The starting design was a 63-residue minibinder that laid two helices against a mostly helical site on the response regulator NasT from Pseudomonadota. All structures and outcomes here came from computation, and no affinity was measured.

Target sequence: MNMMNVLLIEDNPDNALLENNLKKRGFKVLKTRHNAMFLTLIKEIKPDVVIFNLETPSEKILTDLHSLNHQWALPVIMFARDDNIDTINQAIKAEVSAFIVEGDENNRINSIIKVASASFRHQQLLKNELEEVRAKLENRKQVDQAKAILIKTQNFTEDQAYHKLRKLAMDRNITLSEMAKNVIAMAELLK

Starting design: SYSEEWFKELAFQMFKAVGREALRFVEENGIPMSRKEKFDLLIEINGIVIRFVKRLQRELNAQ

Structure prediction before any mutation:
């Protein structure tokens, strides 16, 4: 049985309703208040999910969530009773995996965690795919630039420039895009 | 342990440094070279530097 570690951040330390519901569902829960040590605590505990249960998120919490997204990739669920659209937009900009406003969530908490975790995984996959596409486009741009340099400096046709670039890469046992980077640097040195 | 990427970056930076110095030597000594000839010189230097760094990589990995 896989047991998920939950870091539960609440603004009322006497409230045990969500904590008890999570424990009944088989989650391993550590409950605390938000404080200046929040990011340090995440690094030490390494939870599977972070849940906030608040009246309204402070700017400090939203700032810490933004920092968290840059440092550790993990799902964040926020329960808040504040339905102000500016608050909701700020939570979305902080990339929380789910933001839930006011309601009876006790019976649905397991489903909410599962959906938020799946949504987070899909977002991570999309981010990885976008990075792969970005890298491929950059490599293609570098190869095109290197060909243009060879056409200009060596009076080559496009086919001759491509063949030369491939030969230089093969002779050096490096990739075509790595050789392109070096050809671009040669042109920079001559400026 | 030095990674493959570390050696690639070393070769790239070493190539730029050696290439810059070679071109400066050509200019300071009034050696007549066309732009194409300078480019060909940099191609030769690039091959030498990459070959040297790959040899260094093999020697360090054998230890």
């Amino acid at each position: 049985m896989n047991m998920m570690n939950v870091l539960l951040i609440e603004d009322n330390p006497d409230n045990a309703l969500l904590e008890n519901n999570l424990k009944k569902r088989g989650f391993k829960v550590l409950k605390t208040r938000h404080n200046a040590m929040f990011l340090t605590l995440i690094k030490e505990i390494k939870p599977d999910v972070v849940i906030f249960n608040l009246e309204t998120p402070s700017e400090k919490i939203l700032t810490d969530l933004h920092s968290l997204n840059h440092q550790w990739a993990l799902p964040v669920i926020m329960f808040a009773r504040d339905d102000n659209i500016d608050t909701i937009n700020q939570a979305i900009k902080a990339e929380v995996s789910a933001f839930i406003v006011e309601g009876d969530e006790n019976n649905r908490i397991n489903s909410i965690i599962k959906v938020a975790s799946a949504s987070f995984r899909h977002q991570q996959l999309l981010k990885n795919e976008l990075e792969e596409v970005r890298a491929k486009l950059e490599n293609r741009k570098q190869v095109d630039q290197a060909k243009a340099i060879l056409i200009k400096t060596q009076n080559f046709t496009e086919d001759q420039a491509y063949h030369k670039l491939r030969k230089l890469a093969m002779d050096r046992n490096i990739t075509l895009s790595e050789m392109a980077k070096n050809v671009i640097a040669m042109a920079e040195l001559l400026k | 342990s030095y990674s493959e990427e570390w050696f690639k970056e070393l070769a790239f930076q070493m190539f730029k440094a050696v290439g810059r110095e070679a071109l400066r030597f050509v200019e300071e000594n009034g050696i007549p070279m066309s732009r194409k000839e300078k480019f060909d010189l940099l191609i030769e230097i690039n091959g030498i530097v990459i070959r040297f760094v790959k040899r260094l990589q093999r020697e360090l990995n054998a230890q």

The binder's Phe15, Leu23, Phe39 and Leu42 covered a hydrophobic patch formed by the target's Met186, Leu189 and Leu190. Nearby, binder Asn46 hydrogen-bonded to target Arg172 and Asn182, while binder Lys8 and Glu9 formed salt bridges with target Glu178 and Lys181, respectively.

The first variant changed Glu9 to Met, Leu42 to Arg and Asn46 to Ser, and predicted binding deteriorated sharply. It could not be placed reliably on the target. The replacements removed a salt bridge, put a charge where leucine had met the hydrophobic patch, and shortened a hydrogen-bonding side chain. Any of these could have contributed, and the starting sequence remained the working design.

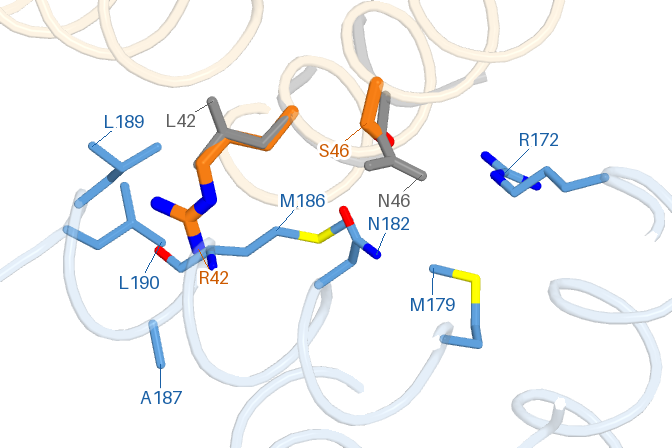
Asn46 to Ser and Leu42 to Arg, overlaid on the earlier pose near target Arg172, Asn182 and Met186, with old side chains gray, new ones orange and target residues blue. Throughout, dashed lines are the polar contacts of just the one model drawn; the text counts only contacts that most of the models share.

With Phe15 to Tyr, Leu23 to Phe and Phe39 to Met, the predicted association seemed to hold. Tyr15 traded contact with target Leu189 for a hydrogen bond to the backbone of target Asn182, and Phe23 kept the leucine's partners. Met39 no longer reached target Ile149 or Leu150, and binder Arg35 lost its hydrogen bond to the target. Gains and losses may have cancelled, and the variant was not kept.

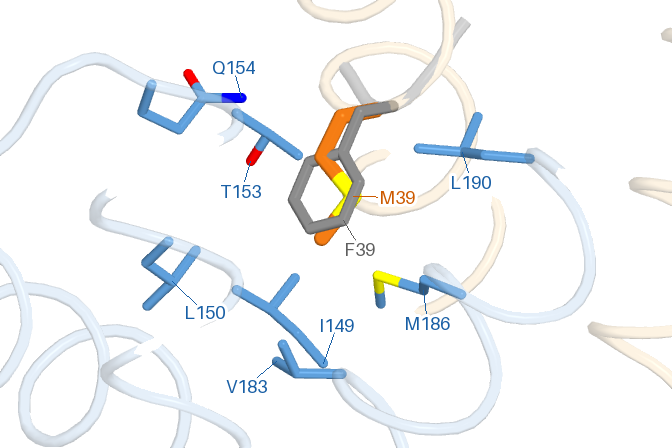
Phe39 to Met beside target Ile149, Leu150, Thr153, Met186 and Leu190.

With Lys16 to Phe, the modelled complex seemed more tightly bound. On the first helix, the lysine had touched target Ala185, whereas the ring reached Leu189 as well. Covering more nonpolar surface probably helped, and this variant became the working design.

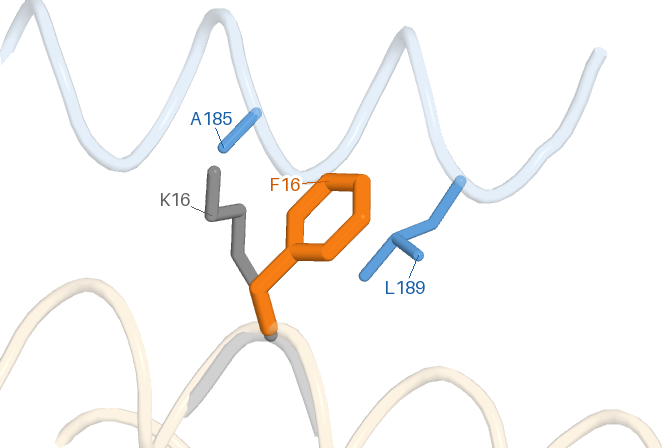
Lys16 to Phe beside target Ala185 and Leu189.

After Arg20 to Gly, the binder was predicted to hold the target far more loosely than the working design did. The arginine had rested against target Leu189, and no dependable pose emerged without it. Glycine offers no side chain and tends to destabilize helices, either of which could explain the loss. Arg20 stayed.

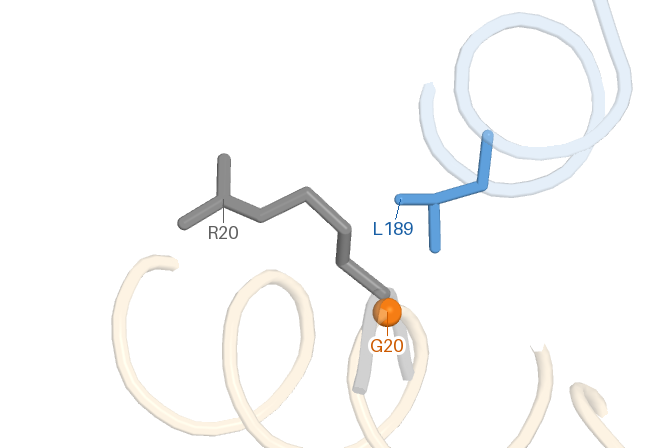
Arg20 to Gly beside target Leu189.

Under Asp40 to Asn, computed binding was essentially unaffected. Both side chains, on the second helix, only grazed target Gln154, so removing the charge apparently mattered little here. The replacement was not adopted.

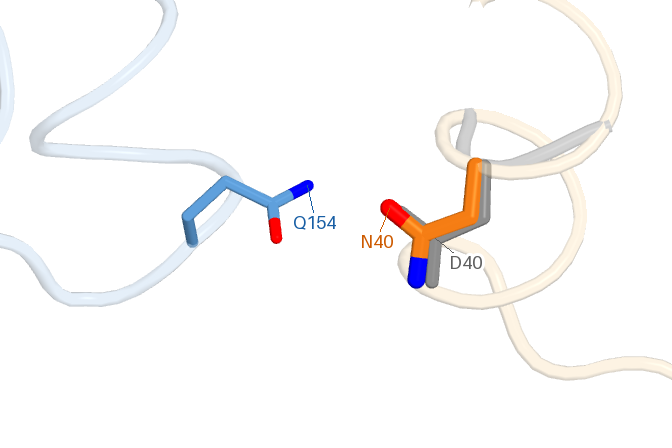
Asp40 to Asn beside target Gln154.

In models of the complex, the Glu27 to Lys variant bound less favorably than the working design and was set aside. Neither residue at this first-helix position touched the target consistently, so the contacts did not explain the cost of reversing the charge.

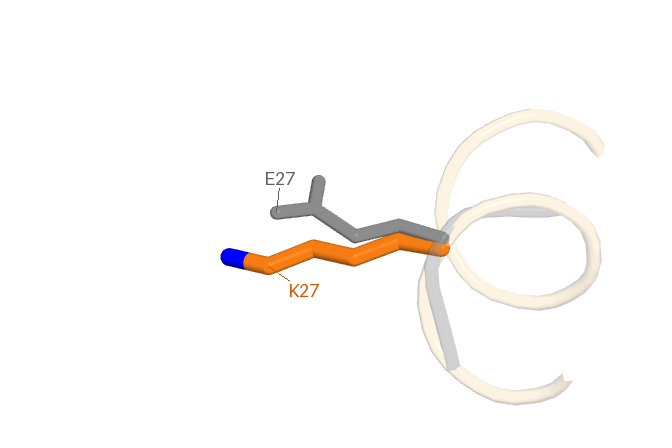
Glu27 to Lys, with no target residue near enough to draw.

For Lys54 to Phe, predicted binding deteriorated greatly, and the variant was dropped. Late in the second helix, the lysine had lain against Asn173 in a target loop and hydrogen-bonded to its backbone. A phenyl ring cannot donate that bond, which may be why the binder found no convincing position.

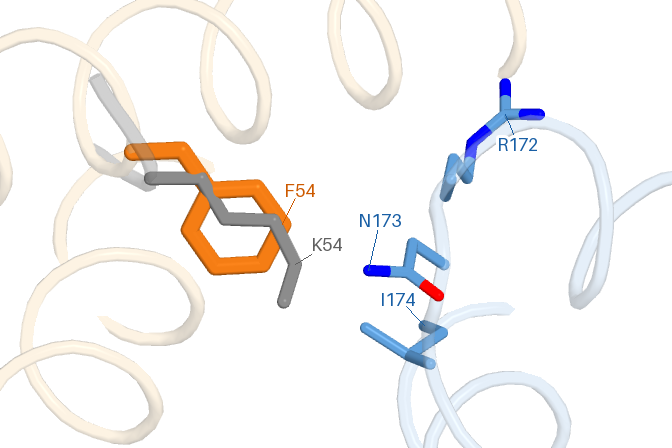
Lys54 to Phe beside target Arg172, Asn173 and Ile174.

With Phe16 to Lys, Asp40 to Asn and Lys54 to Phe together, the computed association seemed to weaken severely. The pose was again uncertain, and nothing was carried forward. Phe54 had been enough for such a loss alone, making it the likeliest cause, although the ring at position 16 was also gone.

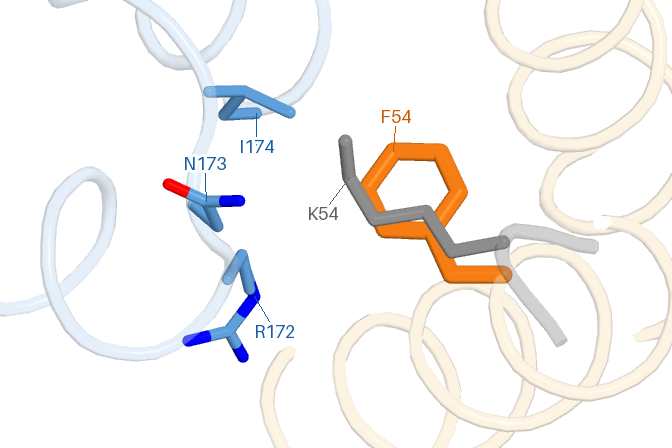
Lys54 to Phe in the three-replacement variant, near target Arg172, Asn173 and Ile174.

With Leu42 to Trp, the predicted complex seemed much more loosely bound. The leucine had fitted against target Met186, Leu189 and Leu190, while the tryptophan variant had no trustworthy placement. Tryptophan is also hydrophobic, so its bulk or shape was probably the difficulty. Leu42 was retained.

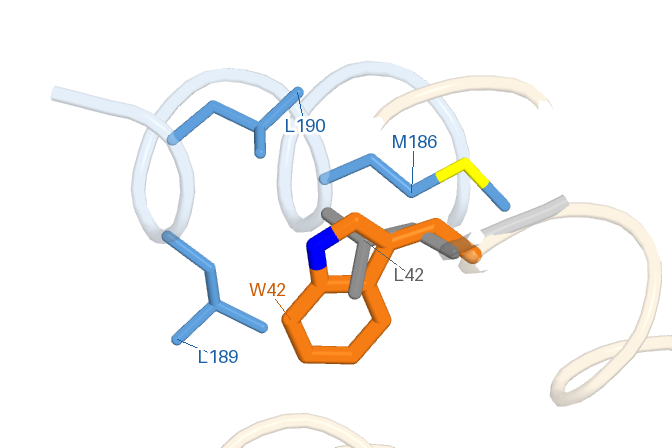
Leu42 to Trp against target Met186, Leu189 and Leu190.

After Asp40 to Asn, Arg51 to Ala and Lys54 to Phe, the modelled binder held on far more loosely than the working design, which stood. This time Phe54 could be seen against target Ile174, without the lysine's bond to Asn173. Asn40 still only brushed target Gln154, and position 51 had no lasting target contact with either side chain. Binder Glu9 regained its salt bridge to target Lys181, but the new contacts apparently could not make up for losing the lysine.

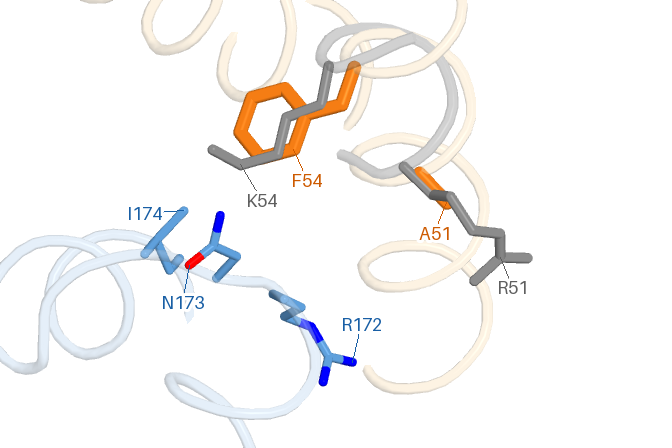
Lys54 to Phe and Arg51 to Ala near target Arg172, Asn173 and Ile174.

Under Glu37 to Asp, predicted binding was better, and this variant became the working design. The replacement shortened a side chain early in the second helix while keeping its charge. Neither form engaged the target steadily, leaving the gain unexplained by contacts.

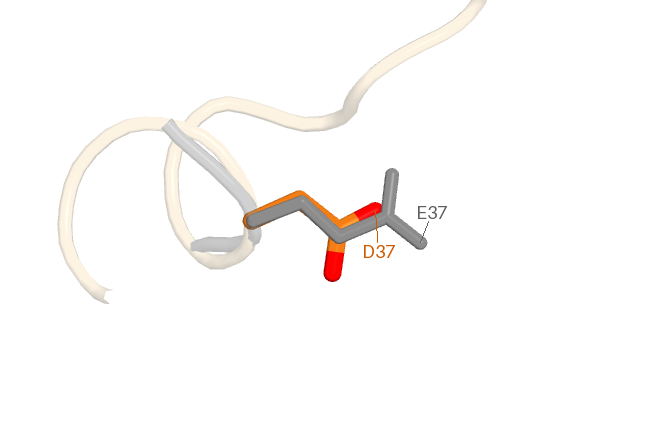
Glu37 to Asp, with no target residue within drawing distance.

The variant combining Phe16 to Lys, Phe25 to Tyr and Lys38 to Leu was computed to bind far less favorably and was discarded. Its position on the target was unresolved. Previously, Phe16 had touched target Ala185 and Leu189, Lys38 had touched target Leu190, and Phe25 had no regular target partner. The loss could not be assigned to one replacement.

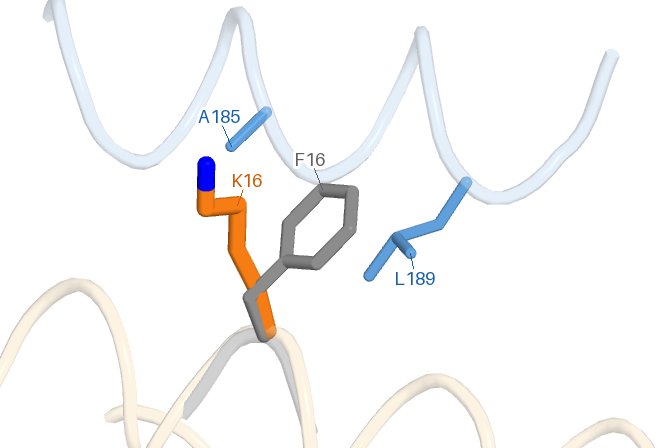
Phe16 to Lys near target Ala185 and Leu189.

For Arg20 to His, Lys38 to Glu and Phe39 to Tyr, predicted binding fell steeply, so the working design was unchanged. No reliable arrangement was found. All three original residues had touched the hydrophobic patch, with Phe39 also reaching target Ile149, Leu150 and Thr153. A hydroxyl in that largely nonpolar setting might have been costly, but so might the shorter residue at 20 or the reversed charge at 38.

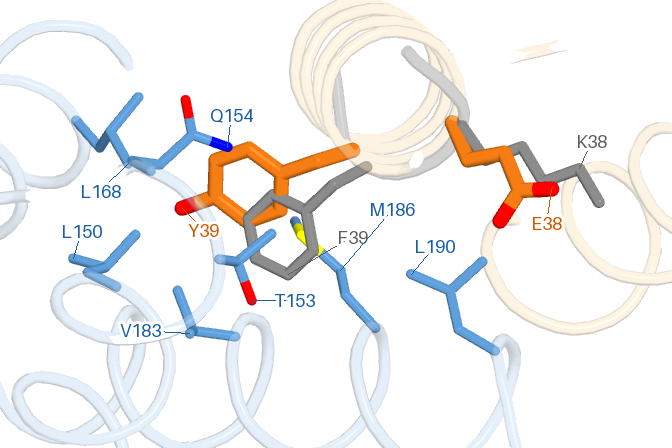
Phe39 to Tyr and Lys38 to Glu, overlaid on the earlier pose near target Leu150, Thr153, Met186 and Leu190.

With Phe15 to Asn, the modelled association seemed to deteriorate drastically. The ring had covered target Met186 and Leu189, whereas asparagine only skimmed target Asn182, and binder Phe16 lost touch with target Ala185. Since tyrosine had been tolerated here alongside other replacements, the position appeared to need a large, probably aromatic, side chain. Phe15 was kept.

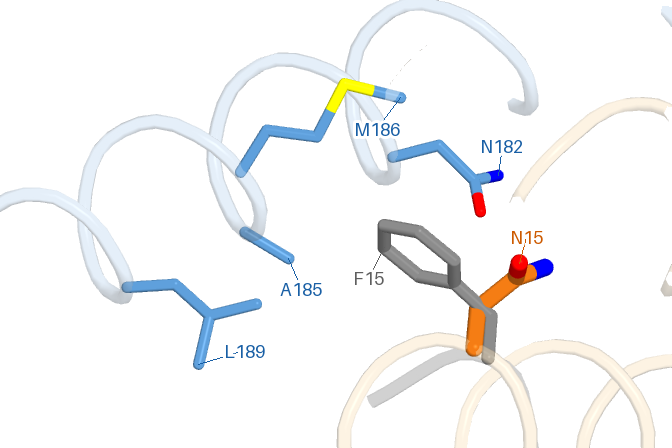
Phe15 to Asn beside target Asn182, Met186 and Leu189.

With Phe16 to Lys, Asp40 to Asn and Arg51 to Ala, the predicted complex seemed more tightly bound, and the variant became the working design. Asn40 now hydrogen-bonded to target Gln154, Lys16 touched only target Ala185, and position 51 still had no steady target contact. Binder Lys54 gained a hydrogen bond to the backbone of target Arg172, though it lay less closely against Asn173, and binder Ile50 left target Ile174. The new bonds may have helped, but Asn40 alone had been neutral and Phe16 had earlier outperformed lysine, so the credit belonged to the combination.

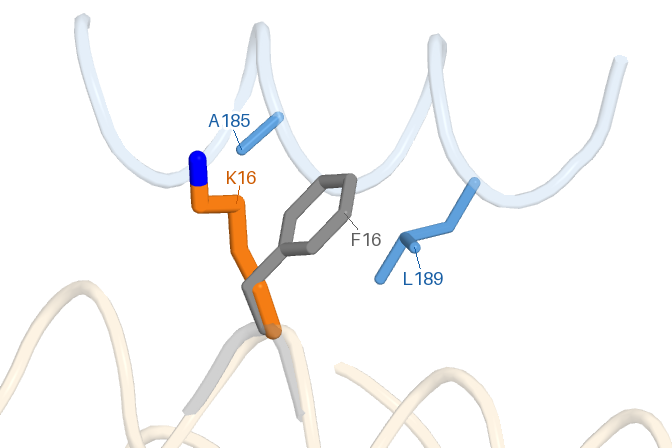
Phe16 to Lys, shown with target Ala185 and Leu189.

After Phe12 to Met, Asn40 to Leu and Asn46 to Arg, the binder was expected to hold on much more loosely, and the variant was not pursued. Its pose could not be established. It gave up a ring that had rested on target Lys181, Asn182 and Ala185, along with both asparagines and their hydrogen-bonding amides. Arg46 might also have been repelled by target Arg172, though these effects could not be separated.

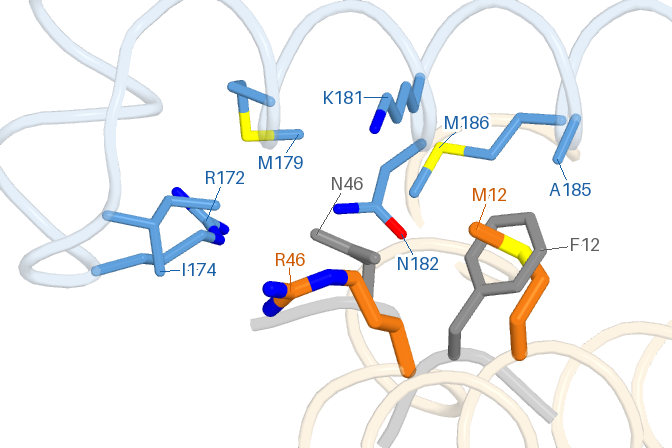
Asn46 to Arg and Phe12 to Met near target Arg172, Lys181, Asn182 and Met186.

Under Ile43 to Val, computed binding was about the same, and the working design was retained. Valine preserved the contact with target Met186, and the hydrogen bond to target Arg172 used the binder's backbone. The extra carbon of isoleucine therefore seemed dispensable.

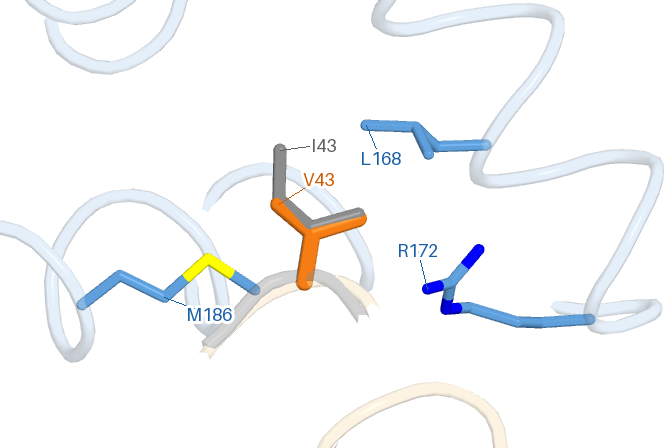
Ile43 to Val beside target Leu168, Arg172 and Met186.

The best design overall carried Glu37 to Asp, Asp40 to Asn and Arg51 to Ala, with position 16 back at lysine. It was predicted to bind far better than the starting design, through a confidently modelled interface.

Final design: SYSEEWFKELAFQMFKAVGREALRFVEENGIPMSRKDKFNLLIEINGIVIAFVKRLQRELNAQ

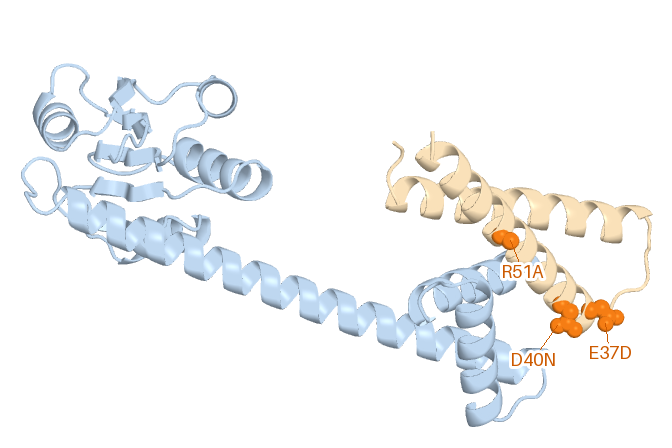
The whole final complex, with the target pale blue, the binder pale orange and side chains that differ from the start shown as orange spheres.

For this target, the predictions favored covering Met186, Leu189 and Leu190 with well-fitted nonpolar side chains: an aromatic ring at binder position 15, leucine at 42, and isoleucine or valine at 43. Binder Phe12, Leu23 and Phe39 extended the contact surface, though they were never replaced singly, and the long side chain of Arg20 lay against target Leu189. Around this core, the favored design placed hydrogen-bonding residues: Lys54 toward the backbone of target Arg172 and Asn173 and, on less direct evidence, Asn46 toward target Arg172 and Asn182 and Asn40 toward target Gln154. Binder position 16 accepted lysine or phenylalanine depending on context, and Asp37 was preferred for reasons the contacts did not reveal. The predictions argued most clearly against asparagine at 15, glycine at 20, tryptophan at 42 and phenylalanine at 54, and less strongly against lysine at 27.